# Side-chain choices in a minibinder against a polyketide cyclase

How does a small protein grip a surface where nonpolar side chains lie among hydroxyls, charges and exposed backbone? Covering the nonpolar parts is favorable, but every polar group stripped of water needs compensation. That is the problem posed by this site on a polyketide cyclase from an Acidimicrobiaceae bacterium.

The target sequence is: MTEFATMPTPASRSELESTFFEFARRANEAAQTGDWSDWSDMFTDDAHYVEPTYGDFTGRDAIYDWMSKTMASSPGSEMVAFPVHWHIIDQDQGVVVARFGNRLADPGDGSIHEPWNLAILKWGGDGQWASEEDVYDAGLFARTIASWSTIRDELR

The starting binder, 64 residues long, is: MKYYTEEELLERFFELYFAYLRAENQGDKEEMEKIKKEMQEVLEEAKKRGYERVVRIIKSFLPF

Backbone model:
């Protein structure tokens, strides 16, 4: 029997919750530093990431490469925080569902521009996620960025 | 495009922008060319209407 083919060790509820908040913390840290390596370390080696705009990525290295590039240019580089709005834990399935804000930088007038996505995270064992699927309304992102960029341009 | 305000025209541009990124990721070159043409039409309409702010913003985001 090979260890590589077995299911991950089941998580306790507190493991799922602490891993989720550490994941969120690392995402918010990466938004400030531009360094997504610690965030990507929370995915298993063969993790699967499903993104509505960019498609599927298989493997931690692919997830890291994609996130690093995406957040290095607009509009990703304009996002300064990823606040957790709420989360749901299904311990039996090893799943966390969370709503993340995607907060754009203050355009200059103190207004808040924060379109949201859902993230569906499946436990992979050892404090890592085996997969993430993001769900969001691209139209909401488009309208928010249009409004935000207009305000920023007006104030510059 | 008939009665688009500055805001509506810019919103239309960003809708196309995300559609372009999706087509690019899918390797759909035919869809990419179609969307590129549509983005250019939005830019030209903004120029025609004198929407200088919209023109400036669109140019800063063009993926080509």
């Amino acid at each position: 029997m090979t260890e590589f083919a077995t299911m991950p060790t089941p998580a306790s509820r507190s493991e799922l919750e602490s891993t989720f908040f550490e994941f969120a913390r690392r995402a918010n840290e990466a938004a400030q530093t531009g360094d997504w390596s610690d965030w990507s370390d929370m995915f298993t080696d063969d993790a699967h990431y499903v993104e509505p705009t960019y498609g599927d990525f298989t493997g931690r290295d692919a997830i890291y490469d994609w996130m690093s590039k995406t957040m290095a240019s607009s509009p990703g580089s304009e996002m300064v925080a990823f606040p957790v709005h709420w989360h749901i834990i299904d311990q039996d399935q090893g799943v966390v569902v969370a709503r993340f804000g995607n907060r754009l930088a203050d355009p200059g007038d103190g207004s808040i521009h924060e379109p949201w996505n859902l993230a569906i995270l499946k436990w992979g064992g050892d404090g890592q996620w085996a997969s993430e699927e993001d769900v969001y309304d691209a139209g909401l992102f488009a309208r928010t960025i249009a409004s935000w960029s207009t305000i920023r341009d007006e104030l510059r | 495009m008939k009665y688009y305000t500055e805001e509506e025209l810019l919103e239309r541009f960003f809708e196309l922008y995300f559609a372009y990124l999706r087509a690019e990721n899918q390797g759909d070159k035919e869809e990419m060319e179609k969307i590129k043409k549509e983005m250019q039409e939005v830019l030209e309409e903004a120029k025609k209407r004198g929407y200088e702010r919209v023109v400036r913003i669109i140019k800063s985001f063009l993926p080509f």

All structures and effects on binding described here are computed, and none has been tested by experiment. Each mutant carries substitutions in the parent, meaning the best binder so far, which is replaced only when a mutant surpasses it.

1. What happens with Leu10→Ile and Asn25→Asp, both in helix 1? Predicted binding is greatly reduced. In the parent, Leu10 rests on target Ala146, and Asn25 hydrogen-bonds to the backbone of target Tyr54. The mutant cannot be placed reliably. Isoleucine branches near the backbone and aspartate lacks the amide's donor group, so either could be responsible.

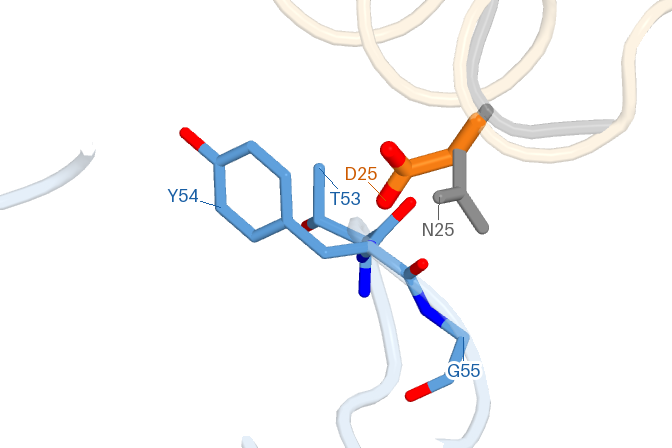
Asn25→Asp is overlaid on the parent's pose near target Thr53, Tyr54 and Gly55, with the old side chain gray, the new one orange and the target residues blue. Dashes in these pictures mark polar contacts in a single prediction; the description keeps to bonds found in a majority of the models.

2. How does Glu11→Trp in helix 1 fare? It gives a poorer predicted binder. Both side chains lie against target Arg143, so the large ring finds no new partner and may be awkward to accommodate.

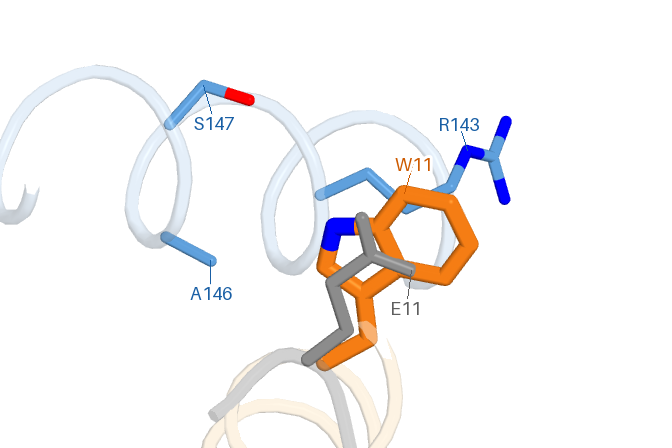
Glu11→Trp is shown with target Arg143, Ala146 and Ser147.

3. And Glu11→Ala at the same position? The modelled interface improves, and this mutant becomes the parent. Alanine still touches target Arg143, while binder Glu7 now reaches target Ser147 and binder Phe18 reaches target Thr53. A small, helix-friendly residue may let the helix settle closer.

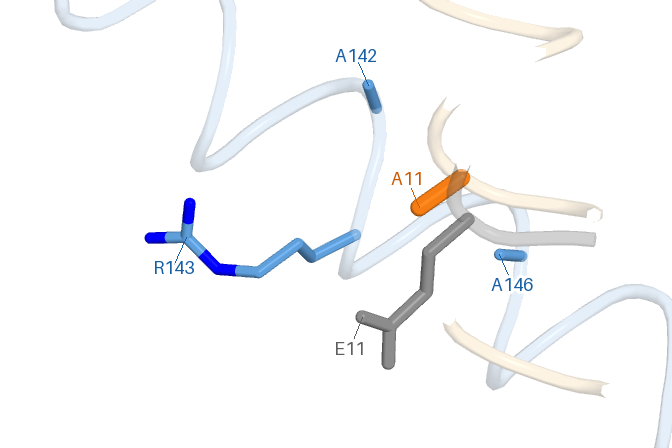
Glu11→Ala is shown with target Ala142, Arg143 and Ala146.

4. What follows from Tyr17→Ile with Phe18→Asn, midway along helix 1? Predicted affinity is much lower, and no dependable binding arrangement emerges. The parent's Tyr17 hydrogen-bonds to the backbone of target Ser74, and its Phe18 nestles among target Thr53, Pro75, Phe141, Ala142 and Ile145. A small amide probably suits that largely nonpolar patch badly, though the two substitutions are not separated.

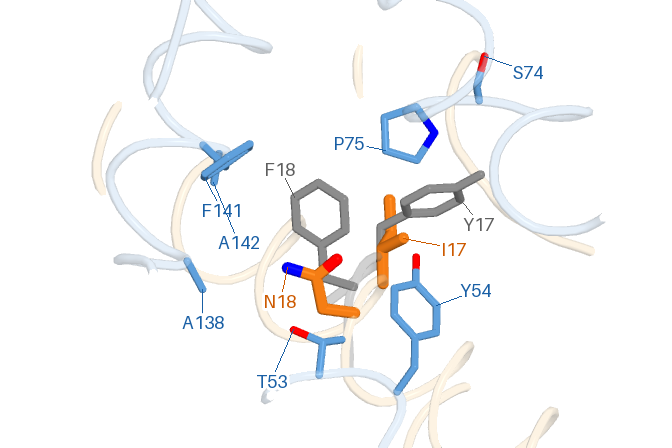
Tyr17→Ile and Phe18→Asn appear with target residues including Ser74, Pro75 and Phe141.

5. Suppose helix 1 takes Glu24→Tyr and Asn25→Phe? Predicted binding is reduced. Binder position 24 has no steady partner before or after. Phe25 meets target Tyr54, Trp66 and Lys69 but forfeits the hydrogen bond to the Tyr54 backbone. Binder Arg22 gains target Tyr54, while binder Phe18 loses target Ala142, so the added bulk may shift the helix.

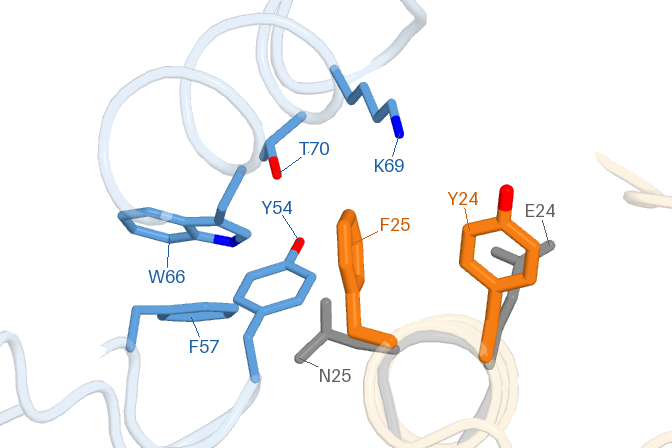
Glu24→Tyr and Asn25→Phe appear with target residues including Tyr54, Trp66 and Lys69.

6. What does Glu15→Leu do in helix 1? Predicted binding is essentially unchanged. Glutamate only grazes target Ala142, whereas leucine sits against both it and Ala138. Binder Phe18, however, loses target Thr53 and Pro75, which may offset the gain.

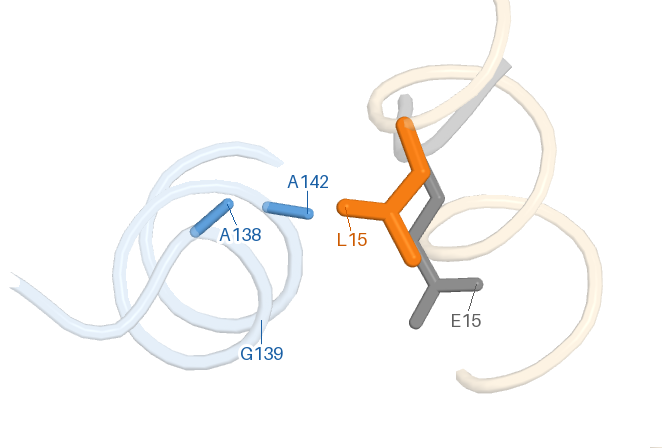
Glu15→Leu is shown with target Ala138, Gly139 and Ala142.

7. What about Leu10→Trp with Leu21→Ala, both in helix 1? The pair is predicted to be severely damaging. The parent's leucines cover target Ala146 and Tyr54, respectively, and the mutant finds no convincing placement. Crowding at the first site and lost packing at the second are both plausible.

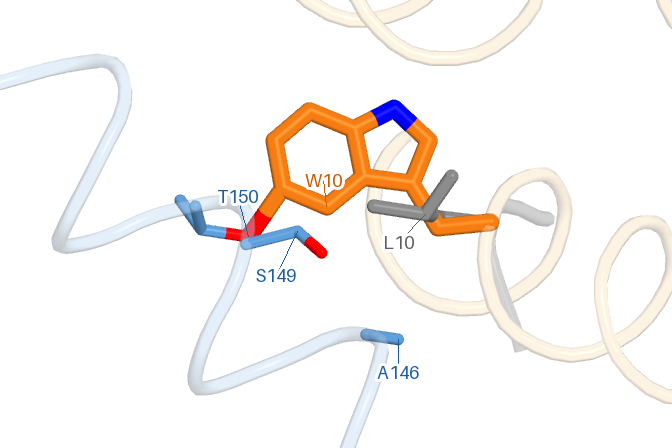
Leu10→Trp is shown with target Ala146, Ser149 and Thr150.

8. Where does Arg22→Ile in helix 1 lead? The modelled interface deteriorates. Arginine hydrogen-bonds to the backbone of target Pro52 and leans on target Thr53; the shorter isoleucine has no side-chain donor and merely brushes them. Binder Asn25 also loses its hydrogen bond, and binder Phe18 trades target Thr53 and Pro75 for Ala138. Arginine may therefore steady the helix against this loop.

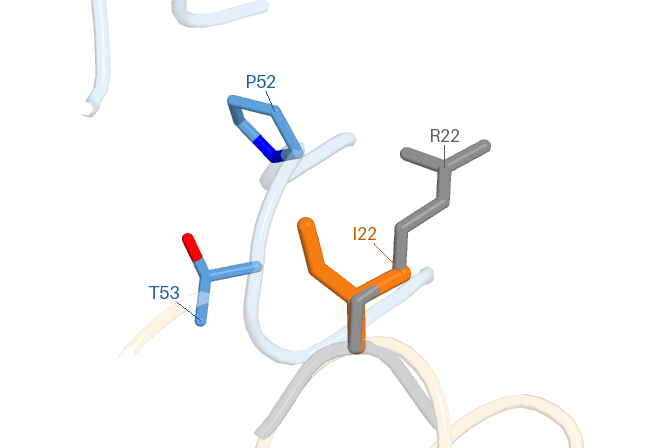
Arg22→Ile is shown near target Pro52 and Thr53, with the parent overlaid on the mutant's pose.

9. What comes of Ala11→Gly in helix 1 with Arg56→Asn in helix 3? This is a far poorer predicted binder, with no trustworthy bound structure. In the parent, Ala11 touches target Arg143 and Arg56 forms a salt bridge with target Asp153. Glycine may loosen the helix and asparagine cannot supply the charge, but their shares are unknown.

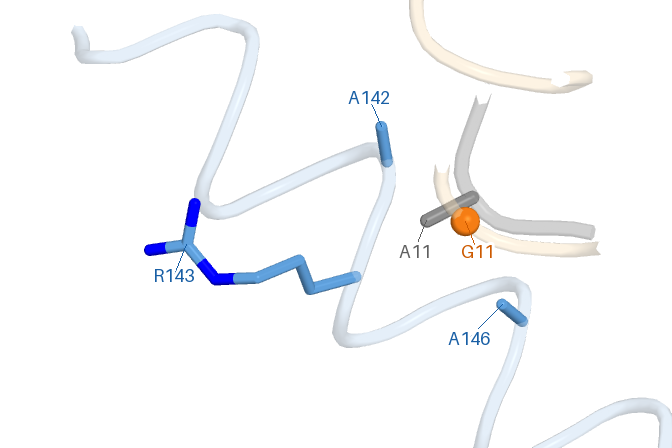
Ala11→Gly is shown with target Ala142, Arg143 and Ala146.

10. How do Ala11→Leu and Glu15→Arg, a helical turn apart, work out? Predicted affinity is lower. Leucine contacts target Ala142 as well as Arg143, but the new arginine brings positive charge close to that same Arg143. Binder Glu7 and Phe18 lose the contacts gained with alanine. Bulk, repulsion or both may push the helix away.

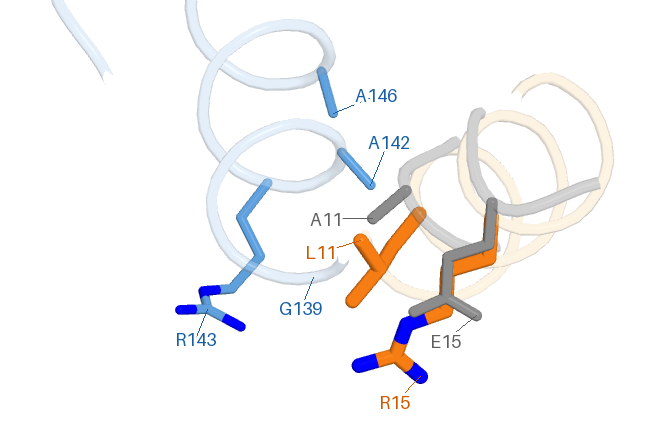
Ala11→Leu and Glu15→Arg appear with target Gly139, Ala142, Arg143 and Ala146.

11. What if Leu10→Met in helix 1 accompanies Ile57→Asn in helix 3? Predicted binding is sharply reduced. Methionine keeps the contact with target Ala146, but Asn57 only skims target Ser149, Arg152 and Asp153, where isoleucine lay snugly on Ser149 and Asp153. Binder Phe14, Phe18 and Asn25 also lose interactions. Weaker support from helix 3 is a reasonable suspect, although methionine may contribute.

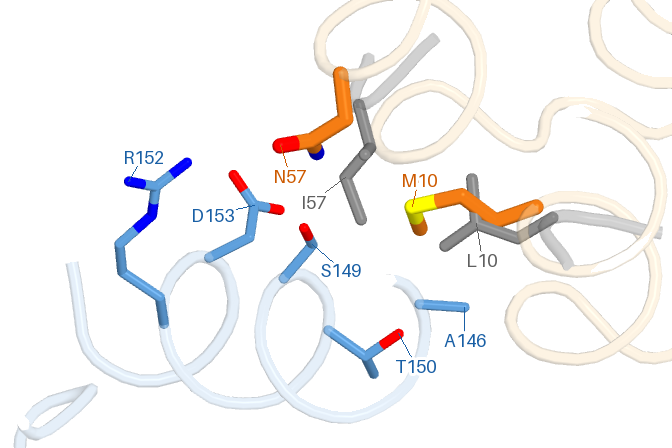
Leu10→Met and Ile57→Asn appear with target residues including Ala146, Ser149 and Asp153.

12. What is the effect of Glu7→Gln in helix 1 with Arg53→Thr in helix 3? Predicted binding is improved, and both substitutions are carried forward. Where glutamate simply touched target Ser147, glutamine hydrogen-bonds to that residue's backbone and to target Thr150. The binder's new Thr53 keeps target Asp153 but releases Thr150. Binder Phe18 loses target Ala142, and binder Arg22 its bond to target Pro52. The amide's ability to donate hydrogen bonds may outweigh these losses, but neither substitution is tested alone.

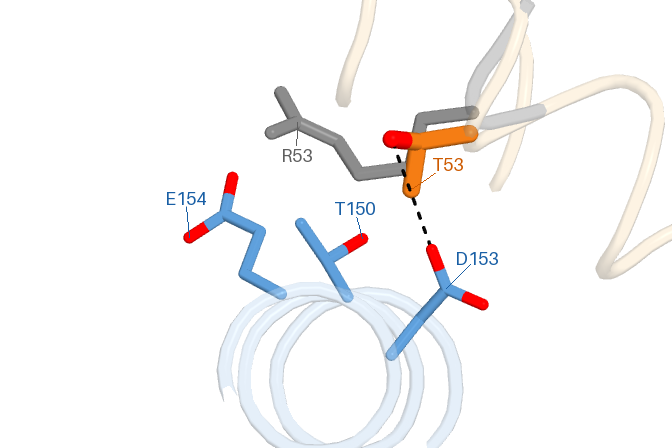
Binder Arg53→Thr is shown with target Thr150, Asp153 and Glu154.

13. How does this parent respond to Glu15→Leu with Glu24→Asp? Predicted affinity stays about the same. Leucine again covers target Ala138 and Ala142, binder Phe18 regains Ala142, and binder position 24 remains unengaged. Extra nonpolar contact here seems to buy little.

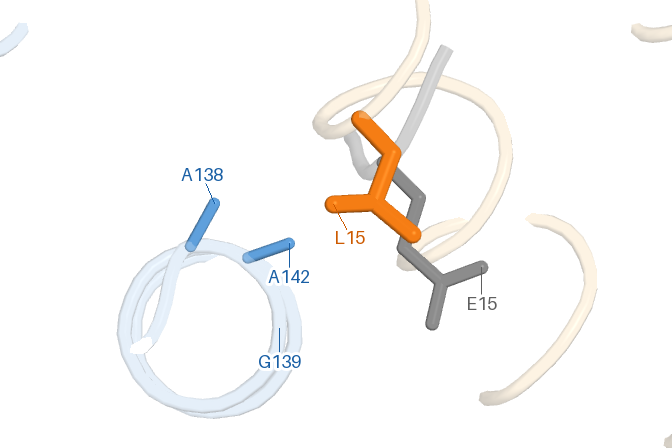
Glu15→Leu is drawn beside target Ala138, Gly139 and Ala142.

14. What does Ser60→Lys in helix 3 bring? It is predicted to be tolerated, without clear gain. Serine has no lasting target contact, and lysine approaches the similarly charged target Arg156. Flexibility and surrounding water may soften the repulsion.

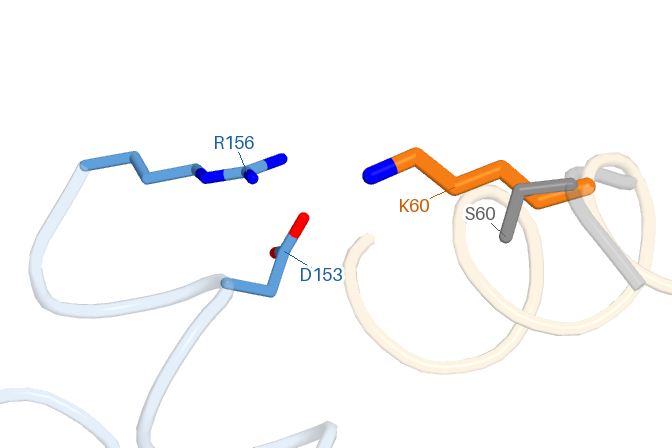
Ser60→Lys is shown with target Asp153 and Arg156.

15. And Phe61→Gln, next door? The modelled interface deteriorates markedly. The ring lies against target Ser74, which glutamine hardly reaches, although binder Phe18 regains target Ala142. Such small contact changes do not fully explain so large an effect; the ring might also support the binder's own fold.

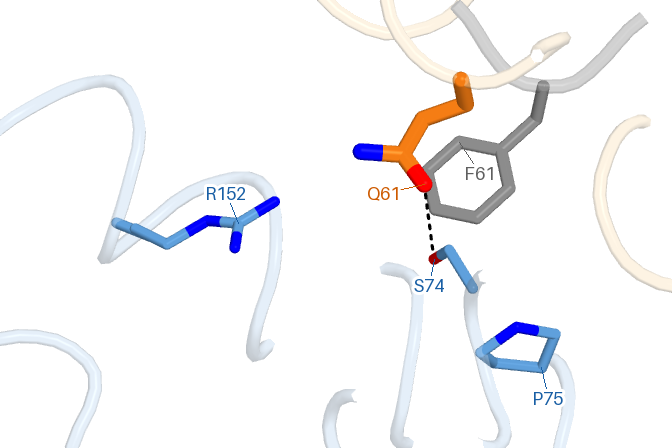
Phe61→Gln is shown with target Ser74, Pro75 and Arg152.

16. What results from Glu24→Asp with Asn25→Leu? Predicted binding is about level with the parent's. Binder position 24 still has no regular partner. Leucine gives up the backbone hydrogen bond to target Tyr54 but nestles against Tyr54 and Phe57, suggesting an even exchange.

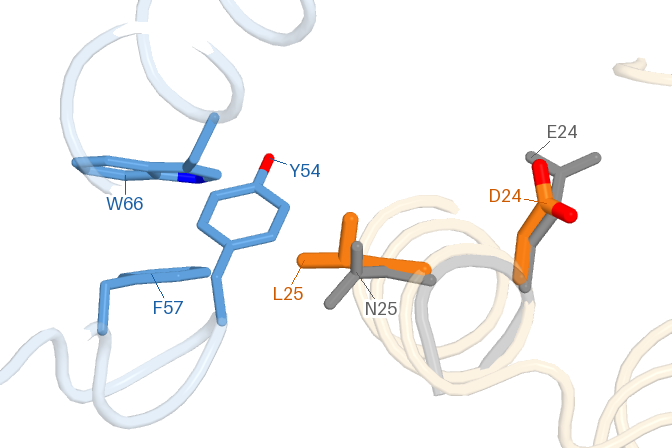
Glu24→Asp and Asn25→Leu appear near target Tyr54, Phe57 and Trp66, with the parent overlaid on the mutant's pose.

17. What happens with Tyr17→Val and Leu21→Gln in helix 1? Predicted affinity is higher, and the mutant becomes the parent. Valine, like the tyrosine it replaces, only grazes target Ser74 and Pro75. Glutamine preserves leucine's packing against target Tyr54 and adds hydrogen bonds to that residue and to the target's Ser74 backbone. Binder Phe18 also recovers target Ala142. An amide bridging these loops is an appealing explanation, though valine may contribute.

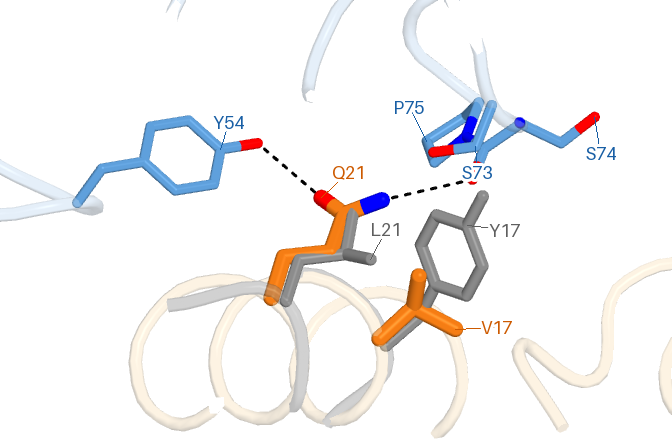
Tyr17→Val and Leu21→Gln appear near target Tyr54, Ser73, Ser74 and Pro75, with the parent overlaid on the mutant's pose.

18. How about Ala19→Lys with Glu24→Asp in helix 1? Predicted binding is effectively unchanged. Neither residue at binder position 19 engages the target steadily. Glu24 touches target Lys69 in this parent, and aspartate makes a salt bridge with it, perhaps too exposed to water to add much.

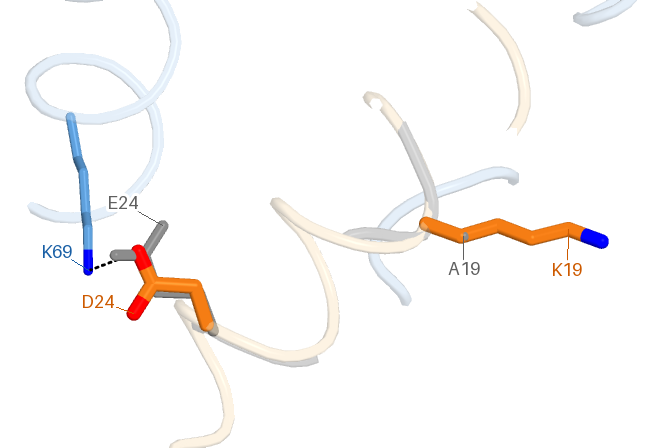
Ala19→Lys and Glu24→Asp appear with target Lys69.

19. What does Ala11→Trp do in this setting? Predicted binding is greatly reduced. Alanine sits against target Arg143, whereas the mutant cannot be positioned with confidence. As with the earlier tryptophan, a shortage of room is the likely cause.

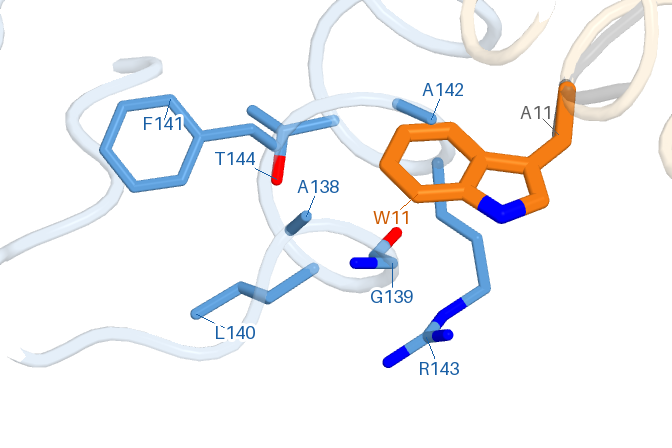
Ala11→Trp is overlaid on the parent's pose beside target residues Ala138 through Thr144.

The best design is mutant 17, a far better predicted binder than the start, with a confidently modelled interface. It carries Glu7→Gln, Glu11→Ala, Tyr17→Val, Leu21→Gln and Arg53→Thr.

Its sequence is: MKYYTEQELLARFFELVFAYQRAENQGDKEEMEKIKKEMQEVLEEAKKRGYETVVRIIKSFLPF

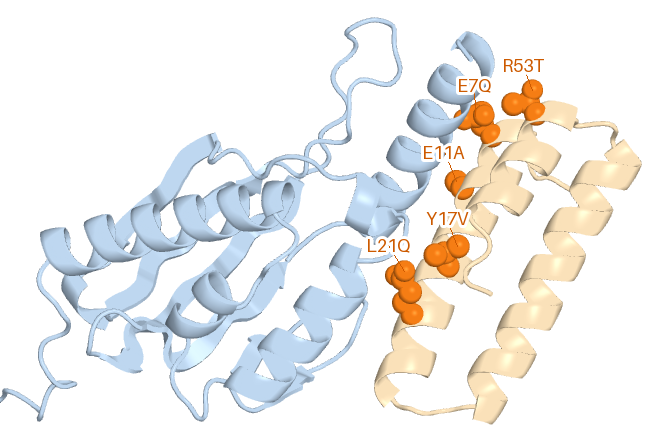
The whole complex shows the target in pale blue and the binder in pale orange, with side chains that differ from the start as orange spheres.

What, then, does this target want? The predictions favor a nonpolar face on binder helix 1, with Leu10, Phe14 and Phe18 covering the target's Phe141, Ala142, Ile145, Ala146 and Pro75, and a small alanine at binder position 11 beside target Arg143. Around that face they favor long hydrogen-bonding side chains: binder Gln7 toward target Thr150, binder Gln21 toward target Tyr54 and Ser74, and binder Arg22 toward the backbone of target Thr53. Each glutamine, however, arrives with a companion substitution. On binder helix 3, they favor keeping the positive Arg56 and nonpolar Ile57 against target Asp153, and the aromatic Phe61 against target Ser74.

In the binder, the predictions argue most directly against tryptophan at 11, isoleucine at 22 and glutamine at 61. Paired substitutions also cast suspicion on small polar residues at 18 and 57 and on positive charge at 15. Added contacts at binder positions 15, 24 and 25 bring no predicted advantage, so touching more of the target is not enough in itself.